Side-chain changes in a minibinder against a Mesorhizobium repressor

The target was a transcriptional repressor from Mesorhizobium sp. VK22E, or possibly one domain of it.

Target sequence: MIFRPTDEKPSSCSQKLTRNQRLVLEAIEQATRPIGAYDILKKLHSLGLRSPIQVYRATEKLIAYGTIHRVEKLNAFVPCSHLHPQGRHLTVLAVCDCCGKVMELHDGAMEKEINQLAGRANLTVTDSTLEVNVLCADCAGR

Starting binder, 91 residues: MSSVEEMKILIDELYEQLIKLNNRNKNAYRRLAEEPKELLEENPEEMYEQLQELKEYMEELYELRGGRGKEAFENFMELYEQIKEIYLKSQ

Backbone model:
Amino acid sequence: MIFRPTDEKPSSCSQKLTRNQRLVLEAIEQATRPIGAYDILKKLHSLGLRSPIQVYRATEKLIAYGTIHRVEKLNAFVPCSHLHPQGRHLTVLAVCDCCGKVMELHDGAMEKEINQLAGRANLTVTDSTLEVNVLCADCAGR
Amino acid sequence: MSSVEEMKILIDELYEQLIKLNNRNKNAYRRLAEEPKELLEENPEEMYEQLQELKEYMEELYELRGGRGKEAFENFMELYEQIKEIYLKSQ
């Protein structure tokens, strides 16, 4: 825990995690696939997490810290692969239809266009996530 | 309406306020509401402990949203107090 990736800023986003938050994050990071709240609970039940609410409390904080993403298509979570984004960018989650891999993408120009579109409708964007069905390079190269 | 039926209605309404504050998980939250309703008669102490945990979660969500959704938050707290009063009287 002392050595974090080098492009992480020492900011409020680097807050120390509670025990439950750390356990949930580790379960998500160690999963070989996106993992849902009940599967997280099942893995952590012997470590004292007894209720799905405890998992949701942890995942809401972890999402706010930018350490994981919710994948709505899968009702599951993945670790953030883009080291501690500033929390202002559109997050694109590309889900491979063939193997189920989830890849995180970012593009400032797309984010700007979405904010401008919302602004023309007198809307304020509070969160931007775009989920896209794709075919990943491994599956396409077969 | 029986005390059990009244409690089940209040528990459902409590979770609907959670949904109003965070609607991305509405189907999951409605499913979560079933567990305290199932516990109500056989293990009311565990039911109440789950609802205390839910209250803490609601407080955390409201804080994360920067105070947006104040009406849902206040309705939730009022419903929680009604449930608490019914539970404590049944001790």

The site centred on a helical stretch of the target carrying Pro52, Ile53, Gln54, Tyr56, Arg57, Glu60 and Lys61. Around it lay Arg50 and Ser51 in a loop, Tyr38 in a helix and Arg70 on a strand. The binder faced it with its second and third helices and the loop before the second. All structures and binding effects here came from computational prediction, and none was measured.

Mutant 1. Leu51 to Ala and Glu56 to Lys, both in the binder's third helix, sharply lowered predicted binding. Leu51 had made no lasting contact with the target, while Glu56 had formed a salt bridge with target Arg57. The mutant could not be placed reliably, so neither substitution could be singled out. The starting design remained the running best.

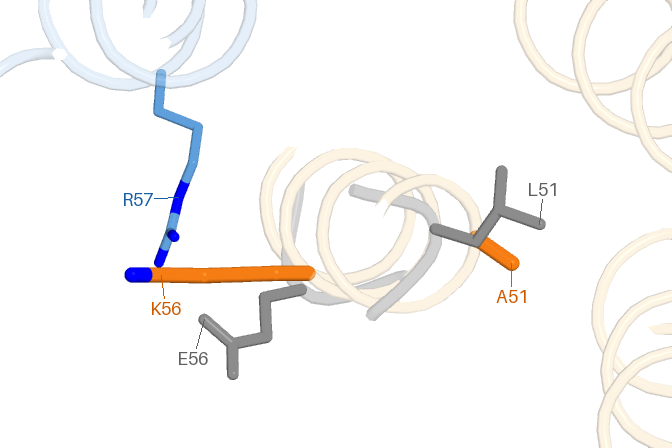
Glu56 to Lys and Leu51 to Ala overlaid on the earlier pose near target Arg57, with old side chains gray, new ones orange and target residues blue. Here and below, any dashes link polar atoms that lie close in one sampled model; the text follows the consensus of the predictions, so the two can differ.

Mutant 2. The variant with Asn25 to Tyr in the loop and Leu32 to Ile in the second helix gained predicted affinity. Asn25 had hydrogen-bonded to target Arg70. The tyrosine lay against target Tyr56, Glu60 and Arg70 and hydrogen-bonded to that glutamate, while Ile32 added target Ile53 to the leucine's contacts with Pro52 and Tyr56. Binder Arg24 also switched its salt bridge from target Asp127 to Glu72. Fuller coverage of nonpolar surface probably helped, and both substitutions were carried forward.

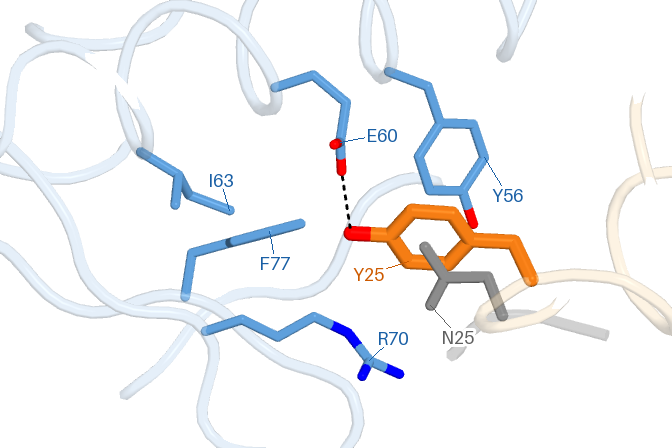
Asn25 to Tyr with target Tyr56, Glu60, Ile63, Arg70 and Phe77.

Mutant 3. With Arg31 to Lys in the second helix, plus Glu53 to Asp and Glu56 to Lys in the third, the binder was predicted to hold less tightly than the running best. Lys31 only grazed target Tyr38. Asp53 kept the salt bridge to target Arg57 and hydrogen-bonded to Gln54, but no longer rested against Ile53. Lys56 replaced a salt bridge with a positive charge beside that arginine. The shorter reach at position 53 may have contributed.

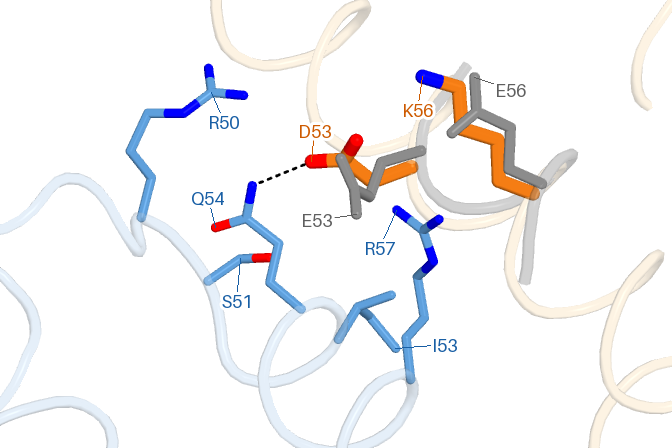
Glu53 to Asp and Glu56 to Lys with target Arg50, Ser51, Ile53, Gln54 and Arg57.

Mutant 4. For Tyr25 to Asp, Glu49 to Val and Glu60 to Arg, predicted affinity was badly compromised. No dependable pose emerged. The substitutions removed the loop's aromatic ring and the third helix's salt bridges from Glu49 to target Arg50 and from Glu60 to target Arg57. Any of these losses could have mattered.

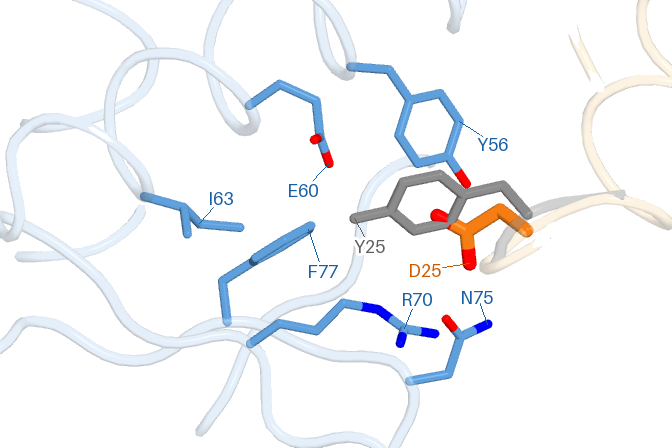
Tyr25 to Asp overlaid on the earlier pose, with target Tyr56, Glu60, Ile63, Arg70, Asn75 and Phe77.

Mutant 5. After Tyr29 to Ser, Ile32 to Tyr and Tyr57 to Lys, the binder was expected to bind far more loosely. Its position on the target became uncertain. Tyr29 had no stable contact, but Ile32 had covered the nonpolar patch, and Tyr57, in the third helix, had spanned target Ile53, Tyr56, Arg57 and Glu60. Plausibly, tyrosine crowded position 32 or lysine was a poor substitute for that broad ring.

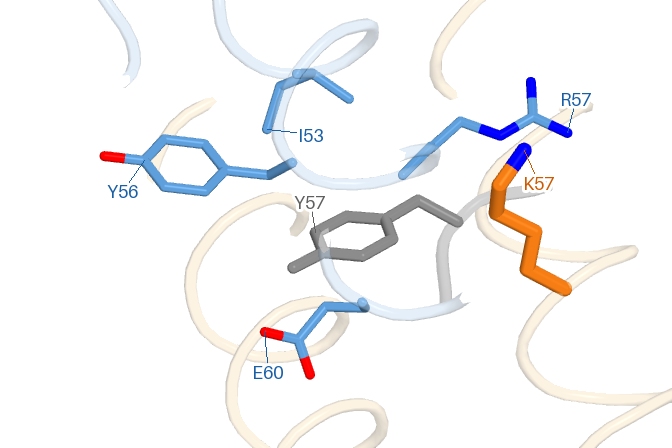
Tyr57 to Lys overlaid on the earlier pose, with target Ile53, Tyr56, Arg57 and Glu60.

Mutant 6. Glu53 to Asp, Glu60 to Leu and Leu64 to Phe, all in the third helix, sent predicted binding steeply down. Asp53 again lost touch with target Ile53. Leu60 lay against target Arg57 and Lys61 but could not form a salt bridge. Phe64 extended the leucine's contact with target Glu60 to Lys61 and Ala64, yet the added nonpolar bulk apparently did not compensate on this charged surface.

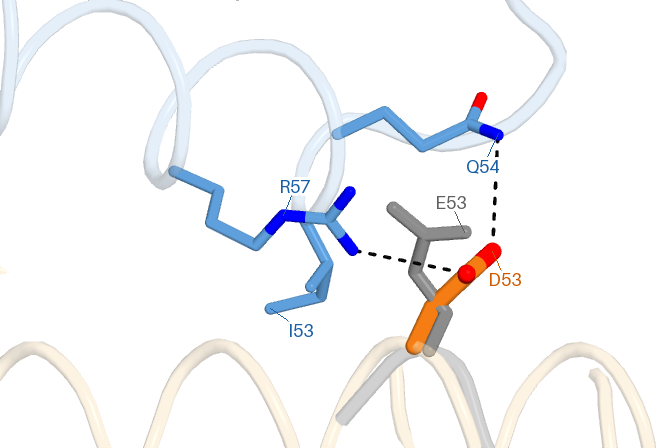
Glu53 to Asp with target Ile53, Gln54 and Arg57.

Mutant 7. The Arg24 to Ser and Arg31 to Lys variant gained affinity in the prediction. In the loop, Arg24 had formed a salt bridge with target Glu72 but sat close to the like-charged Arg70. Serine instead hydrogen-bonded to Arg70, including through the backbone. Lys31 made no consistent contact, and binder Ile32 now reached target Tyr38. Exchanging repulsion for hydrogen bonds was the likeliest explanation, though it was not tested alone. Both substitutions were kept.

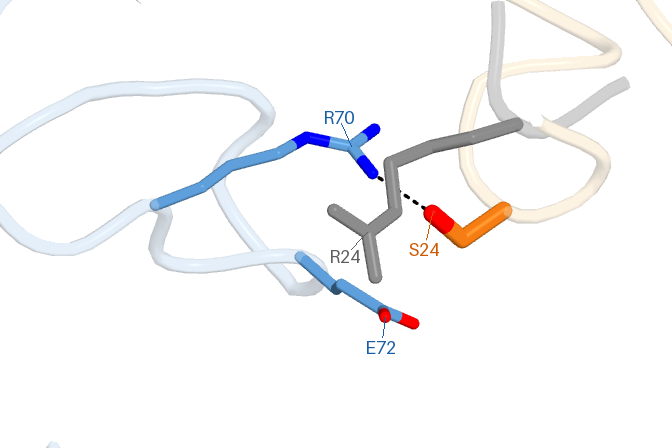
Arg24 to Ser with target Arg70 and Glu72.

Mutant 8. Carrying Ala28 to Ile, Glu53 to Asp and Leu64 to Glu, the binder was modelled as much weaker than the running best. Ile28, in the second helix, pressed against target Tyr56, which alanine had only brushed, and Glu64 paired with target Lys61. However, Asp53 left target Ile53 and Arg57 for Arg50 and Ser51, and binder Ser24 lost its bonds to Arg70. The new contacts seemed to come at the expense of more useful ones.

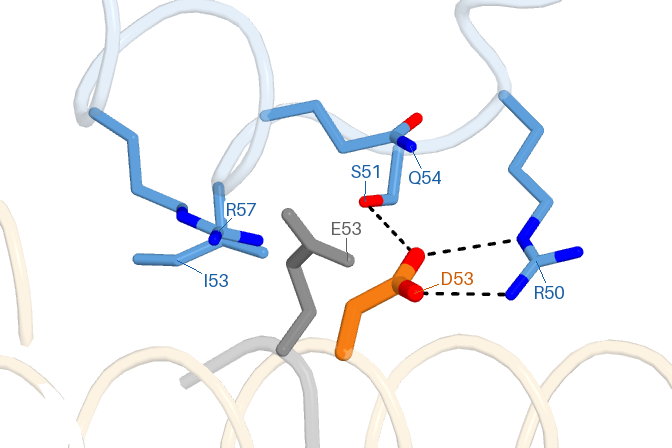
Glu53 to Asp with target Arg50, Ser51, Ile53, Gln54 and Arg57.

Mutant 9. Predicted affinity with Glu56 to Asp and Tyr57 to Asp was severely reduced. No binding arrangement could be trusted. Position 56 had contacted target Arg57 and stayed acidic, whereas position 57 lost the ring lying across the target helix. As in mutant 5, replacing that ring with a charge was the natural suspect.

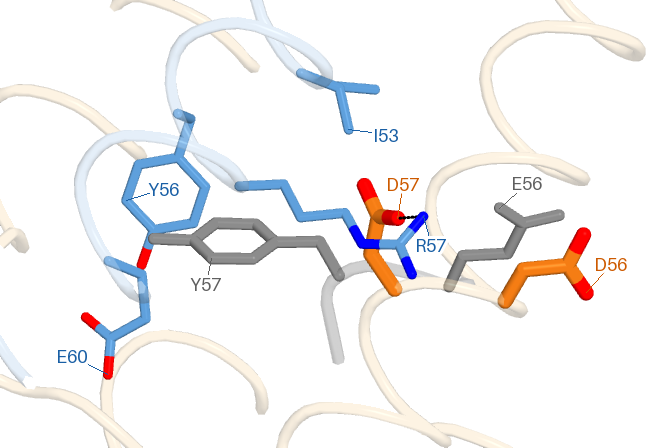
Tyr57 to Asp and Glu56 to Asp with target Ile53, Tyr56, Arg57 and Glu60.

Mutant 10. After Tyr15 to Ala, Glu60 to Lys and Leu61 to Met, the binder was expected to hold far more loosely. It found no convincing pose. Tyr15, in the first helix, had skimmed target Ile53, and Leu61, in the third, had rested on target Glu60. Lys60 reversed a charge that had paired with target Arg57, echoing mutant 4 and suggesting that this position needed an acid.

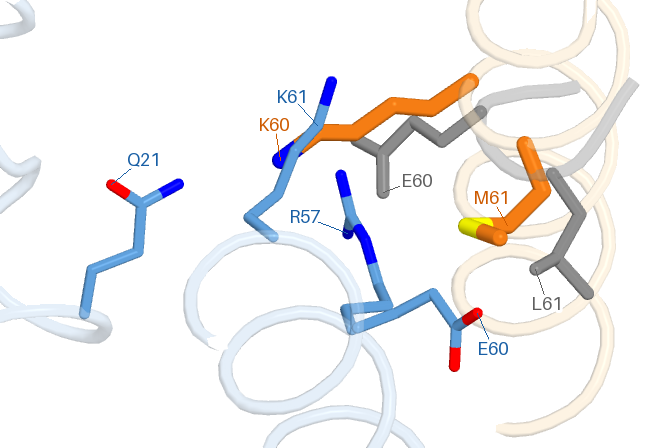
Glu60 to Lys and Leu61 to Met overlaid on the earlier pose, with target Gln21, Arg57, Glu60 and Lys61.

Mutant 11. Ser24 to Arg with Tyr25 to Arg cut predicted binding heavily. Arg24 gave up the hydrogen bonds to target Arg70 and made only a faint contact with Glu72. Arg25 formed a salt bridge with Glu72, but abandoned target Tyr56 and brought positive charge up to Arg70. The loop appeared better served by neutral side chains.

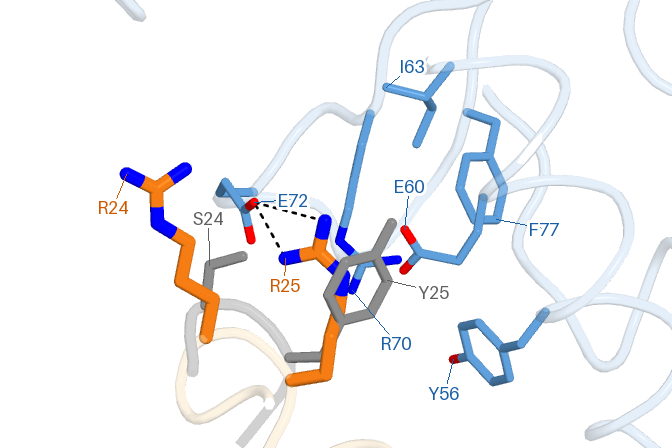
Ser24 to Arg and Tyr25 to Arg with target Tyr56, Glu60, Ile63, Arg70, Glu72 and Phe77.

Mutant 12. The variant combining Pro36 to Ser, Glu56 to Lys and Arg65 to Lys gained predicted affinity. Positions 36 and 65, in the second and third helices, had no lasting target contact before or after. Lys56 still lay along target Arg57, but with like charge in place of a salt bridge, and binder Asn22 lost its hydrogen bond to target Glu60. These contacts did not explain the gain, although removing a helical proline might have helped the fold. All three were carried forward, so Lys56, also present in mutants 1 and 3, was at least tolerable here.

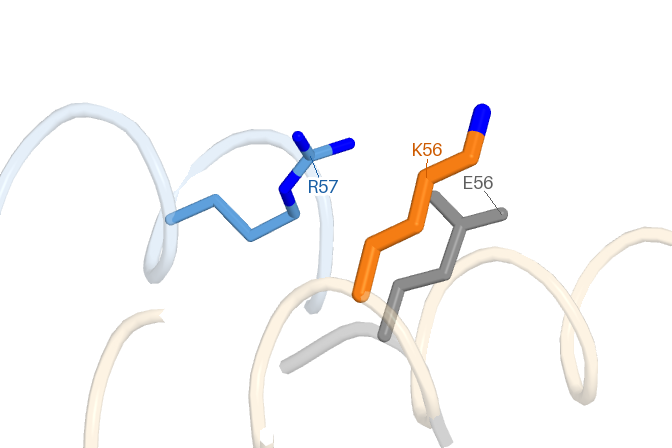
Glu56 to Lys with target Arg57.

Mutant 13. With Leu21 to Phe, Gln50 to Glu and Tyr57 to Phe, the binder was predicted to hold about as tightly as the running best. Position 21, in the first helix, stayed clear of the target. Glu50, in the third, added a hydrogen bond to its existing contact with target Ser51. Phe57 touched the same residues as tyrosine, suggesting that the ring mattered more than the hydroxyl. None was adopted.

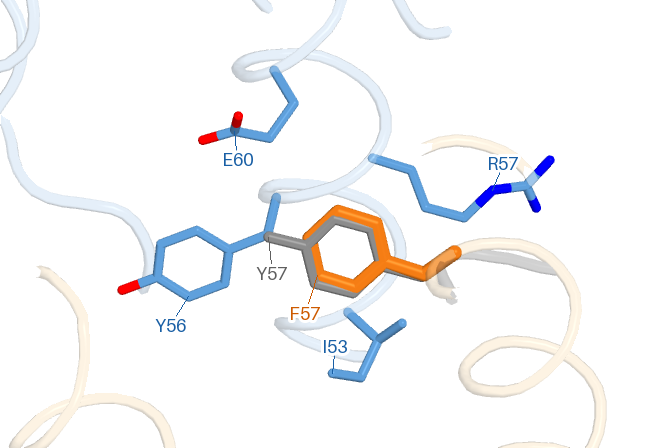
Tyr57 to Phe with target Ile53, Tyr56, Arg57 and Glu60.

Mutant 14. For Asn22 to Met with Glu60 to Asp, computed affinity was compromised. Met22, in the loop, just brushed target Glu60, as asparagine had. Asp60 preserved both the salt bridge to target Arg57 and the contact with Lys61. Binder Ser24 lost its backbone hydrogen bond to target Arg70, so a disturbed loop was a possible cause.

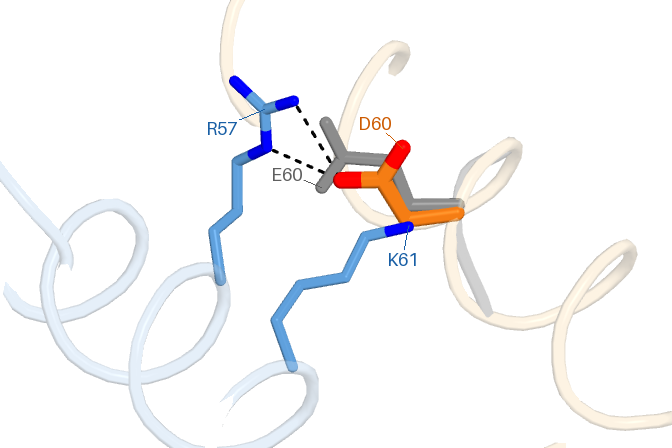
Glu60 to Asp with target Arg57 and Lys61.

Mutant 15. After Asn22 to Met and Ala28 to Pro, the binder was expected to bind much more loosely. It could not be positioned with confidence. Both original residues had been marginal, Asn22 near target Glu60 and Ala28 near target Tyr56 and Asn75. An altered shape around the loop therefore seemed likelier than the loss of a direct contact.

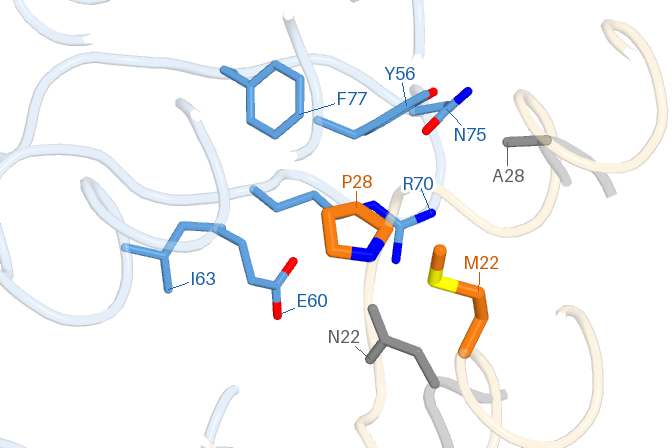
Ala28 to Pro and Asn22 to Met overlaid on the earlier pose, with target Tyr56, Glu60, Ile63, Arg70, Asn75 and Phe77.

Mutant 16. Leu54 to Met and Tyr57 to Trp, both in the third helix, brought predicted binding down. Met54 kept the leucine's contact with target Ile53. Trp57 kept the tyrosine's partners and added a hydrogen bond to target Glu60, while binder Leu61 lost contact with that glutamate. The larger ring may have displaced its neighbours, but the contacts gave no clear explanation.

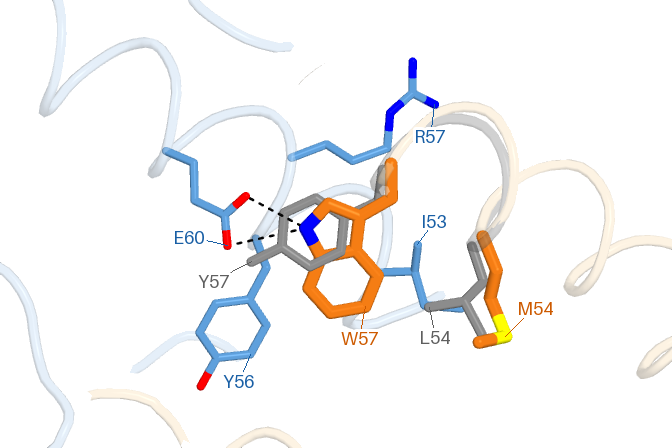
Tyr57 to Trp and Leu54 to Met with target Ile53, Tyr56, Arg57 and Glu60.

Mutant 17. The Ala28 to Pro and Glu60 to Asp variant kept roughly the same predicted affinity. Pro28 remained at the fringe, lightly touching target Tyr56, Arg70 and Asn75, and Asp60 again paired with target Arg57. Their tolerance here pointed to Met22 as the likely problem in mutants 14 and 15. The running best was unchanged.

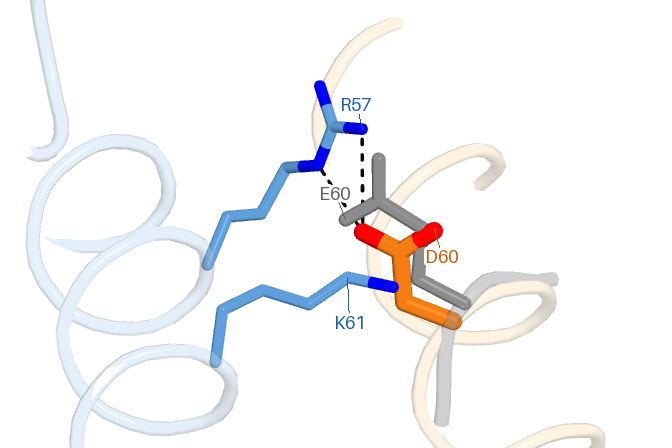
Glu60 to Asp with target Arg57 and Lys61.

Mutant 18. With Glu46 to Lys and Leu64 to Gly in the third helix, the binder was modelled as far weaker than the running best. Lys46 came faintly within reach of target Arg50, where the glutamate had no regular partner. Gly64 lost the leucine's contact with target Glu60, and binder Tyr57 lost touch with it too, while binder Glu60 parted from target Lys61. Glycine tends to destabilise helices and may have loosened this end of the interface.

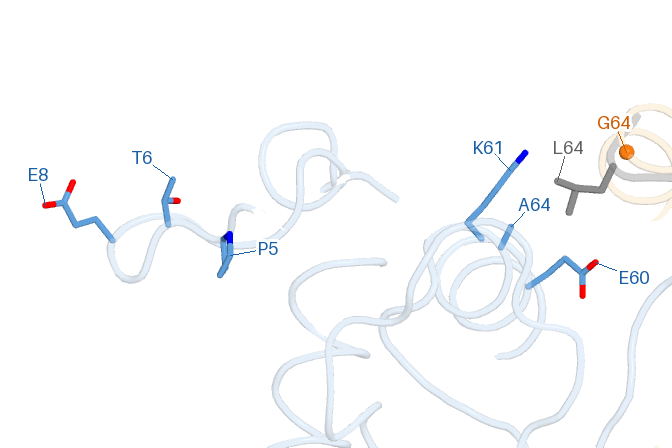
Leu64 to Gly with target Pro5, Thr6, Glu8, Glu60, Lys61 and Ala64.

The best design overall was mutant 12, with a confidently modelled interface and far better predicted binding than the start. It carried Ser24, Tyr25, Lys31, Ile32, Ser36, Lys56 and Lys65. In its final model, binder Lys31 and Glu35 also contacted target Tyr38.

Final sequence: MSSVEEMKILIDELYEQLIKLNNSYKNAYRKIAEESKELLEENPEEMYEQLQELKKYMEELYELKGGRGKEAFENFMELYEQIKEIYLKSQ

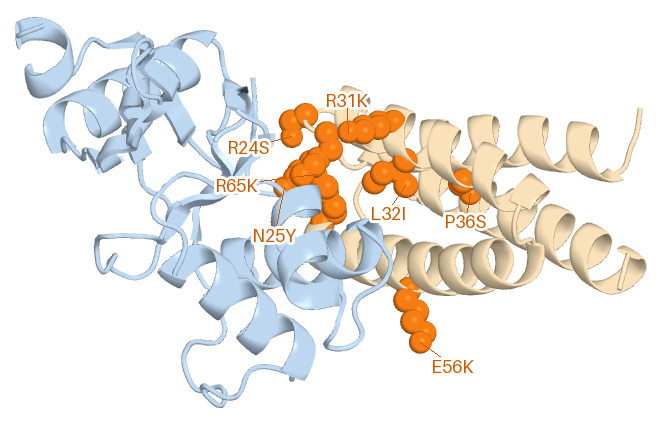
The final complex, with the target pale blue, the binder pale orange and side chains that differ from the start as orange spheres.

Since substitutions always came in groups, the preferences at single positions were inferences. The predictions favored covering target Pro52, Ile53 and Tyr56 with binder Ile32, with Leu54 also against Ile53, and laying Tyr or Phe at binder position 57 across the target helix. Beside target Arg70, they favored a small hydrogen-bonding residue at position 24 and tyrosine at 25. Target Arg57 was best met by glutamate at 53 and either acid at 60, while an acid at 56 was dispensable. Leu61 and Leu64 completed the interface against target Glu60.

The changes to avoid, going by the same predictions, were charged residues at binder positions 25 and 57, arginine at 24, methionine at 22, aspartate at 53, loss of the acid at 60, and Gly, Glu or Phe at 64. New salt bridges and hydrogen bonds did not reliably improve predicted binding when existing contacts were lost along the way.